# Editing a nanobody against a BON domain-containing protein

Target, the BON domain-containing protein from Latescibacteria bacterium DG_63: MSVEDYRINAQVRAALVRRWIDTSRLHVGTVNRVVYLNGVLCQTYRPRRDDAKDEINSMLSLIKKVEHDIKAIQGVRDVVFGLTNFKKRGGKWRVVARM

Starting nanobody, numbered sequentially: QVQLVESGGGSVQAGGSLRLSCAASGYTSATFLYGWFRQAPGKEREGVAALNTDDGTTYYADSVKGRFTVSLDNAKNTVYLQMNSLKPEDTALYYCAAAFNLDDGSLSEDDYDYWGQGTQVTVSA

All structures and binding outcomes here came from computation rather than measurement.

## Tyr27Asp + Asp111Glu

With Tyr27Asp + Asp111Glu, the nanobody was predicted to bind more strongly. The starting design had no reliable pose, but here Asp27 in CDR1 formed a salt bridge with target Arg98. Glu111 in CDR3 made a salt bridge and a backbone hydrogen bond with target Arg94. Both acids plausibly suited this basic surface, and the candidate became the running best.

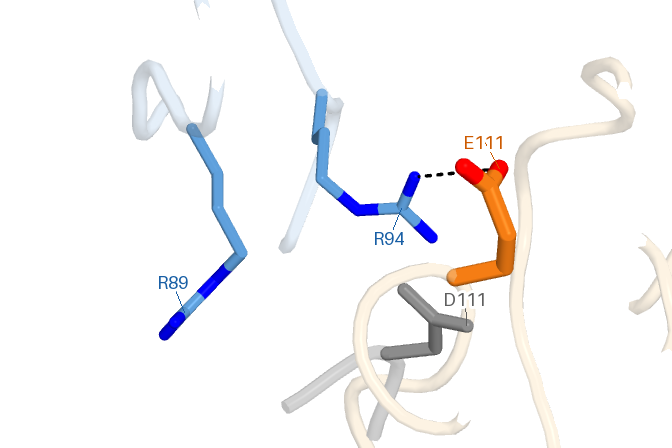
Asp111Glu near target Arg89 and Arg94, with the old side chain gray, the new one orange and target residues blue. Throughout, dashed lines are the polar contacts of just the one model drawn; the text counts only contacts that most of the models share.

## Asp54Ala + Asn101Val + Glu111Tyr

Given Asp54Ala + Asn101Val + Glu111Tyr, expected binding diminished, and no dependable pose remained. Asp54 in CDR2 had only grazed target Lys53. Valine could not supply Asn101's side-chain hydrogen bond to the target's Val95 backbone, nor tyrosine the salt bridge to Arg94, so either loss may have mattered.

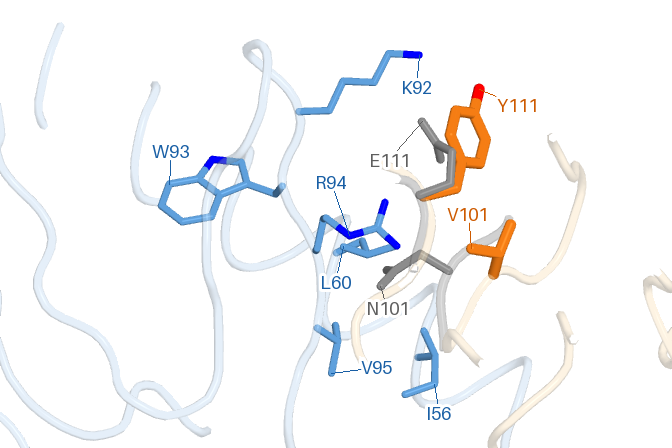
Glu111Tyr and Asn101Val laid onto the earlier pose, near target Trp93, Arg94 and Val95.

## Phe100Gln + Asp103Asn + Asp113Ser

Phe100Gln + Asp103Asn + Asp113Ser made predicted binding deteriorate sharply, leaving the pose uncertain. In CDR3, Phe100 had rested against target Ile56, Val95, Val96 and Ala97. Both aspartates had paired with target Arg94, and Asp113 also with Lys87. Nonpolar bulk and two charges went together, so their costs could not be separated.

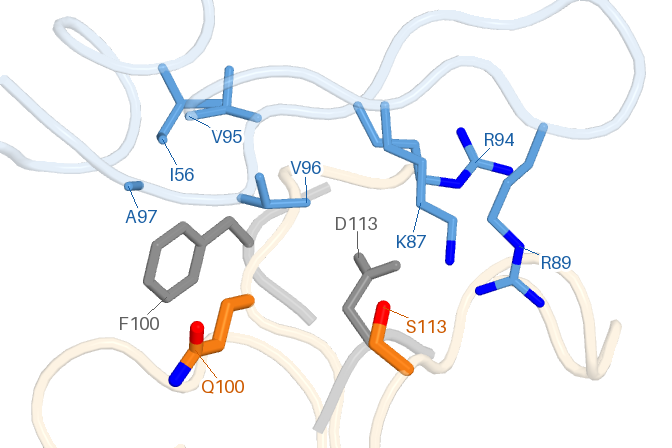
Phe100Gln and Asp113Ser near target Ile56, Lys87, Arg94 and Val96.

## Ser29Arg + Ala99Ser + Asn101Gln

Ser29Arg + Ala99Ser + Asn101Gln amounted to a predicted upgrade and was carried forward. In CDR3, Ser99 added a hydrogen bond to target Arg94, while the longer Gln101 reached target Leu60 and bonded to the backbone of Trp93 as well as Val95. Binder Asp104 and Asp113 gained salt bridges to target Lys92 and Arg89, respectively. These gains apparently outweighed CDR1 position 29 losing its hydrogen bond to target Arg98.

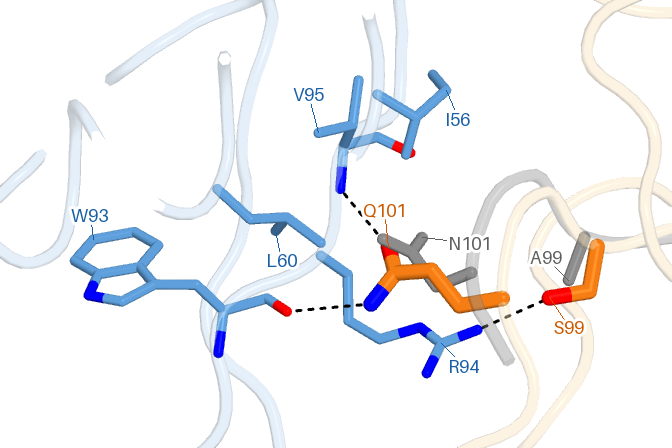
Asn101Gln and Ala99Ser near target Leu60, Trp93, Arg94 and Val95.

## Phe32Arg + Tyr112Glu

In the Phe32Arg + Tyr112Glu candidate, the modelled hold was far weaker, with no settled pose. Phe32 in CDR1 had leaned on target Lys53, while Tyr112 in CDR3 had only brushed target Arg89. Those modest contacts did not explain so large a drop.

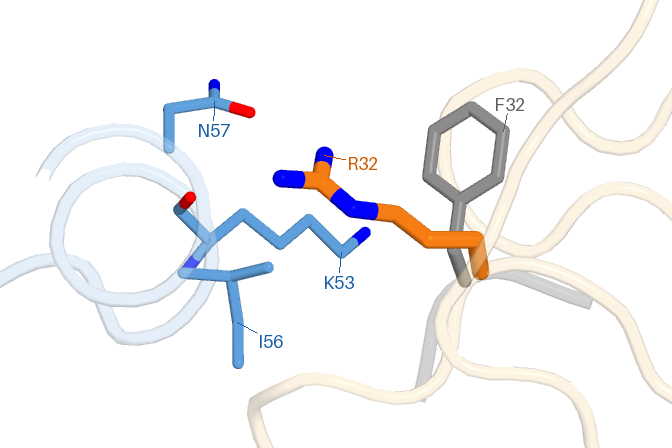
Phe32Arg laid onto the earlier pose, near target Lys53, Ile56 and Asn57.

## Phe100Val + Asp103Leu

Edited by Phe100Val + Asp103Leu, the binder was predicted to bind much less strongly and could not be placed reliably. Valine may have been too small to replace the ring against target Ile56 and Val95, and leucine could not keep Asp103's salt bridge to target Arg94.

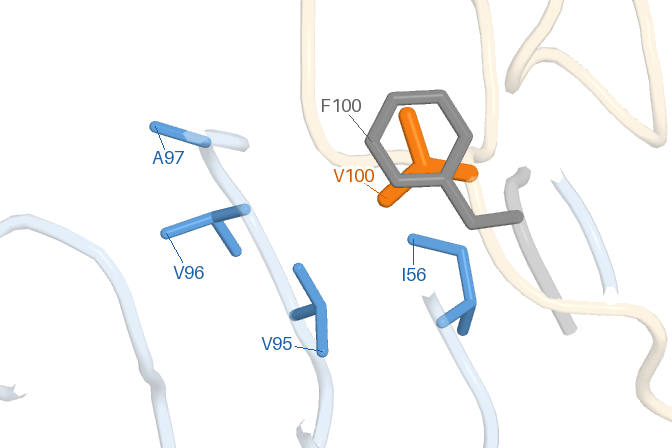
Phe100Val near target Ile56, Val95, Val96 and Ala97.

## Phe100Leu + Glu111Tyr + Tyr114Ile

Given Phe100Leu + Glu111Tyr + Tyr114Ile, expected binding was greatly diminished, and the pose became doubtful. The edits removed an acid paired with target Arg94 and two CDR3 rings: Phe100, against target Ile56 and Val95, and Tyr114, against target Val96. Branched side chains may have been poor substitutes for flat ones.

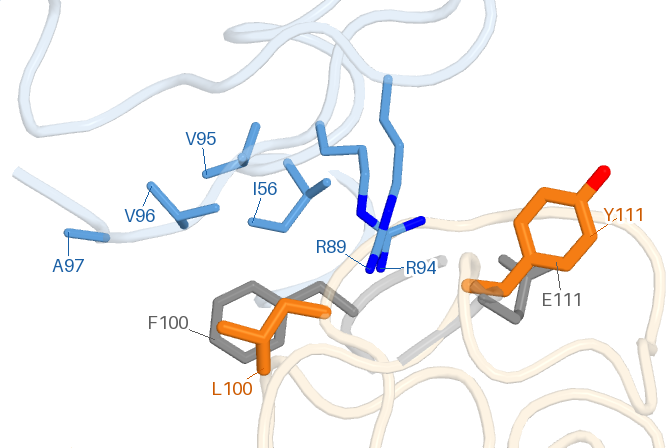
Phe100Leu and Glu111Tyr near target Ile56, Arg94 and Val95.

## Phe100Ser + Asp110Gly

Under Phe100Ser + Asp110Gly, computed binding fell far below the running best, without a clear pose. Small, polar serine probably left target Ile56 and Val95 uncovered. Glycine could in principle keep Asp110's backbone hydrogen bond to target Arg89, but may have loosened CDR3.

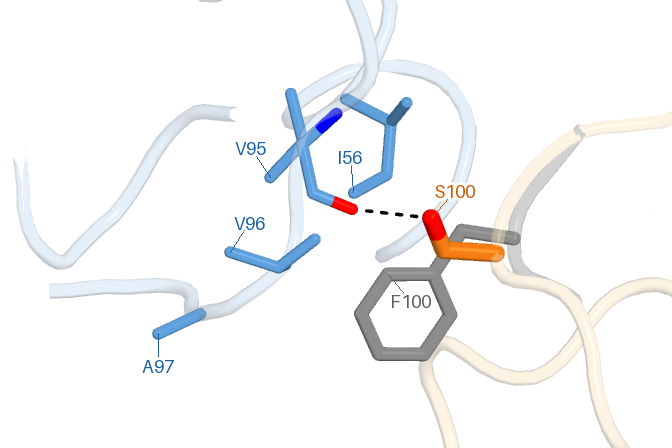
Phe100Ser near target Ile56, Val95, Val96 and Ala97.

## Ser99Asp + Phe100Met + Glu111Leu

Ser99Asp + Phe100Met + Glu111Leu was a large predicted downgrade, with no trustworthy pose. Both Ser99's hydroxyl and Glu111's charge had engaged target Arg94, and offering an acid at position 99 did not rescue the combination. Flexible methionine may also have fitted target Ile56 and Val95 less well than phenylalanine.

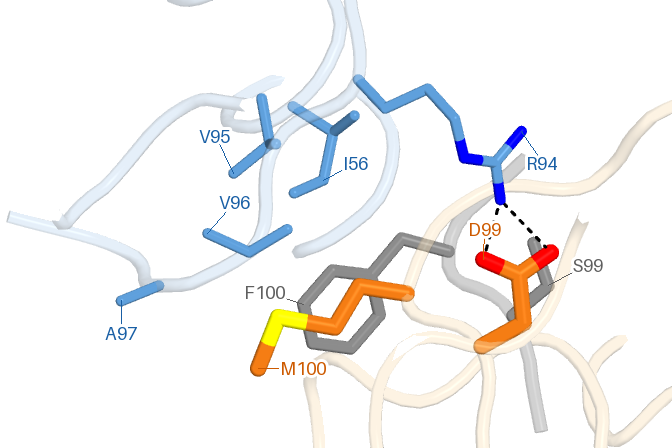
Phe100Met and Ser99Asp near target Ile56, Arg94 and Val95.

## Phe32Arg + Tyr114Phe

In the Phe32Arg + Tyr114Phe candidate, the predicted hold was far stronger, making it the running best. Arg32 still lay against target Lys53. Phe114 stayed against target Val96 but lost the hydrogen bond to its backbone, which now bonded to the backbone of binder framework residue Gln1. Binder Asp27 and Asp113 gained packing on target Arg98 and Val96, respectively.

Removing the hydroxyl may have made room for Gln1, although neither edit was tested alone. Since Arg32 was tolerated here, Tyr112Glu became the likelier cause of the earlier drop.

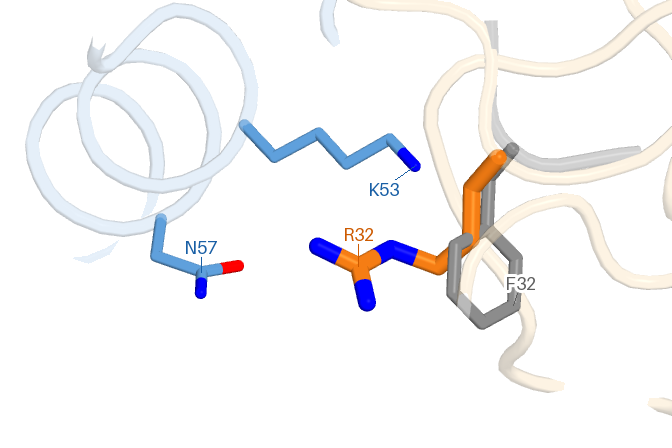
Phe32Arg near target Lys53 and Asn57.

## Ser99Phe + Asp110Gly + Tyr112Leu

With Ser99Phe + Asp110Gly + Tyr112Leu, the binder was expected to bind far less strongly, and its placement was unresolved. Phenylalanine lacked Ser99's hydroxyl for target Arg94 and may have crowded the site. The other edits, both near target Arg89, could have altered the loop's shape.

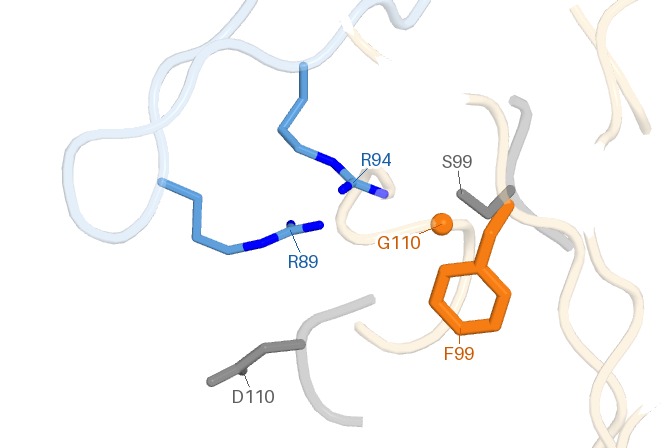
Ser99Phe and Asp110Gly laid onto the earlier pose, near target Arg89 and Arg94.

## Ser99Thr + Tyr112Phe + Asp113Tyr

Given Ser99Thr + Tyr112Phe + Asp113Tyr, modelled binding was much diminished. Tyr113 still touched the target but lost the aspartate's salt bridges to target Lys87, Arg89 and Arg94. Thr99 made no consistent contact, and binder Glu111 also let go of Arg94. New backbone hydrogen bonds from binder Phe112 and Asp110 apparently could not replace that charged network.

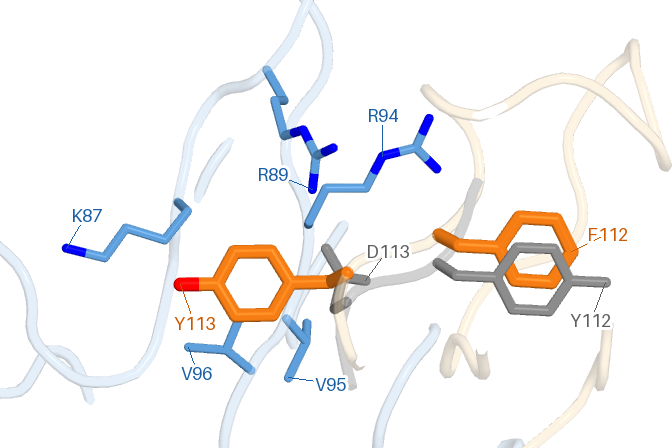
Asp113Tyr and Tyr112Phe near target Lys87, Arg89, Arg94 and Val96.

## Asp54Thr + Glu111Tyr

After Asp54Thr + Glu111Tyr, predicted binding deteriorated against the running best. Thr54 lost the salt bridge to target Lys53, while Tyr111 kept its backbone hydrogen bond to target Arg94 but lost the charge pairing. Binder Asp104's bridge to target Lys92 also vanished, again suggesting that complementary charge mattered.

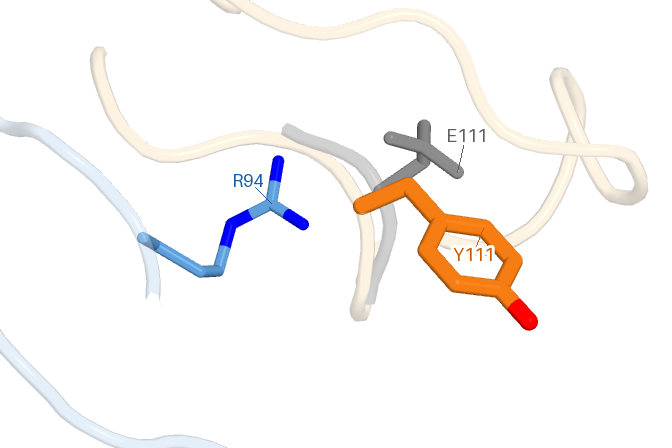
Glu111Tyr beside target Arg94.

## Asp27Asn + Thr53Leu + Asp113Gly

Asp27Asn + Thr53Leu + Asp113Gly was a steep downgrade in computed binding and left no convincing pose. Asp27 had paired with target Arg98, Thr53 in CDR2 had hydrogen-bonded to target Lys53, and Asp113 had bridged the basic cluster around target Arg94. Stripping polar partners from all three loops was probably too much.

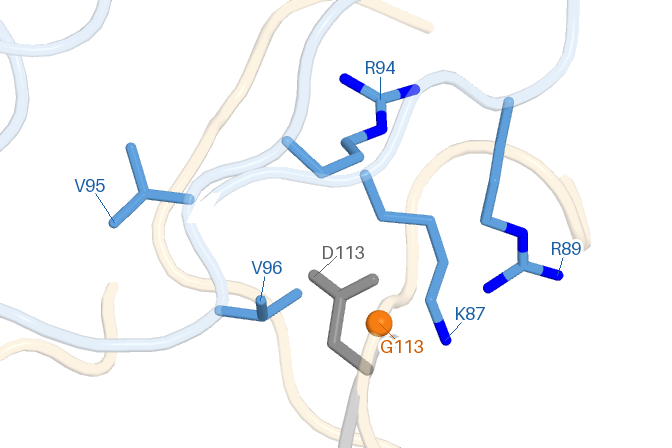
Asp113Gly near target Lys87, Arg89, Arg94 and Val96.

## Arg29Ser + Asp103Glu + Asp104Asn

In the Arg29Ser + Asp103Glu + Asp104Asn candidate, the predicted hold was stronger, and the edits were kept. Arg29 had sat near the like charge of target Arg98, whereas serine restored a hydrogen bond there. Glu103 gave up the salt bridge to target Arg94, and Asn104 exchanged the one to target Lys92 for a hydrogen bond. Relief of repulsion plausibly outweighed these losses.

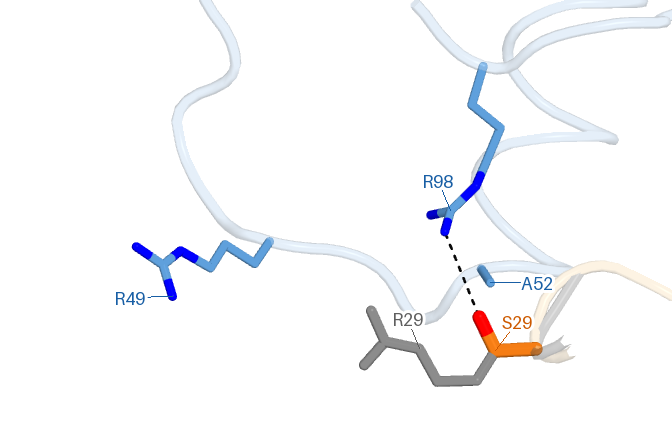
Arg29Ser near target Arg49, Ala52 and Arg98.

## Ala30Met + Phe100Leu

Edited by Ala30Met + Phe100Leu, the binder was predicted to bind far less strongly. Leu100 still touched target Ile56, Val95 and Val96, and Met30 in CDR1 added target Glu55 to its contacts with Ile56 and Arg98. However, target Lys53 lost its hydrogen bond with binder Thr53 and lay near the positive charge of binder Arg32. Either edit may have shifted the fit.

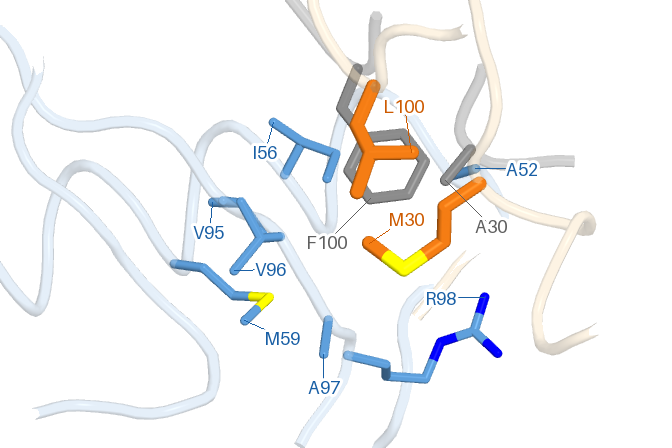
Ala30Met and Phe100Leu near target Ile56, Val95, Val96 and Arg98.

## The overall best design

The best design came from Arg29Ser + Asp103Glu + Asp104Asn and was predicted to bind far better than the start. With Ser29 restored, its net edits were Tyr27Asp + Phe32Arg + Ala99Ser + Asn101Gln + Asp103Glu + Asp104Asn + Asp111Glu + Tyr114Phe.

Final sequence: QVQLVESGGGSVQAGGSLRLSCAASGDTSATRLYGWFRQAPGKEREGVAALNTDDGTTYYADSVKGRFTVSLDNAKNTVYLQMNSLKPEDTALYYCAASFQLENGSLSEDEYDFWGQGTQVTVSA

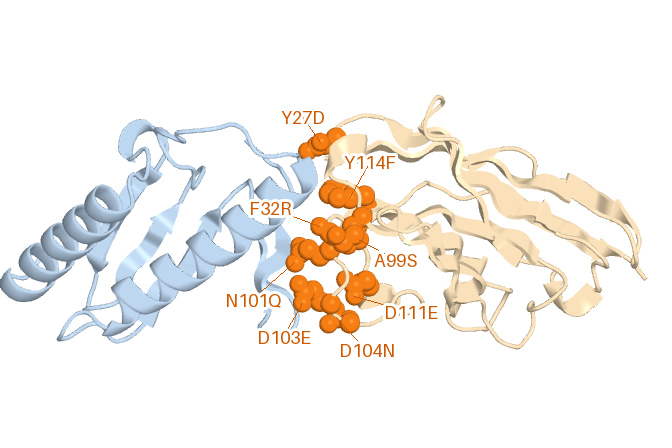
The final complex, with the target pale blue, the binder pale orange and side chains that differ from the start as orange spheres.

## What this target wants from a binder

The predictions favored acids facing the target's basic residues: binder Asp27 at Arg98, Asp54 at Lys53, Glu111 at Arg94, and Asp113 at Arg89 and Arg94. Salt bridges from binder positions 103 and 104 appeared dispensable. Hydrogen bonds came from small hydroxyl side chains at binder positions 29, 53 and 99, and from Gln101 reaching the target's backbone.

For nonpolar packing, they favored binder Phe100 against target Ile56, Val95 and Val96, with binder Phe114 also against Val96. Every candidate that replaced Phe100 fared far worse, though each carried other edits too. The predictions thus argued against removing that ring, neutralizing the main acids, adding bulk at binder positions 30 or 99, or placing a positive charge beside target Arg98.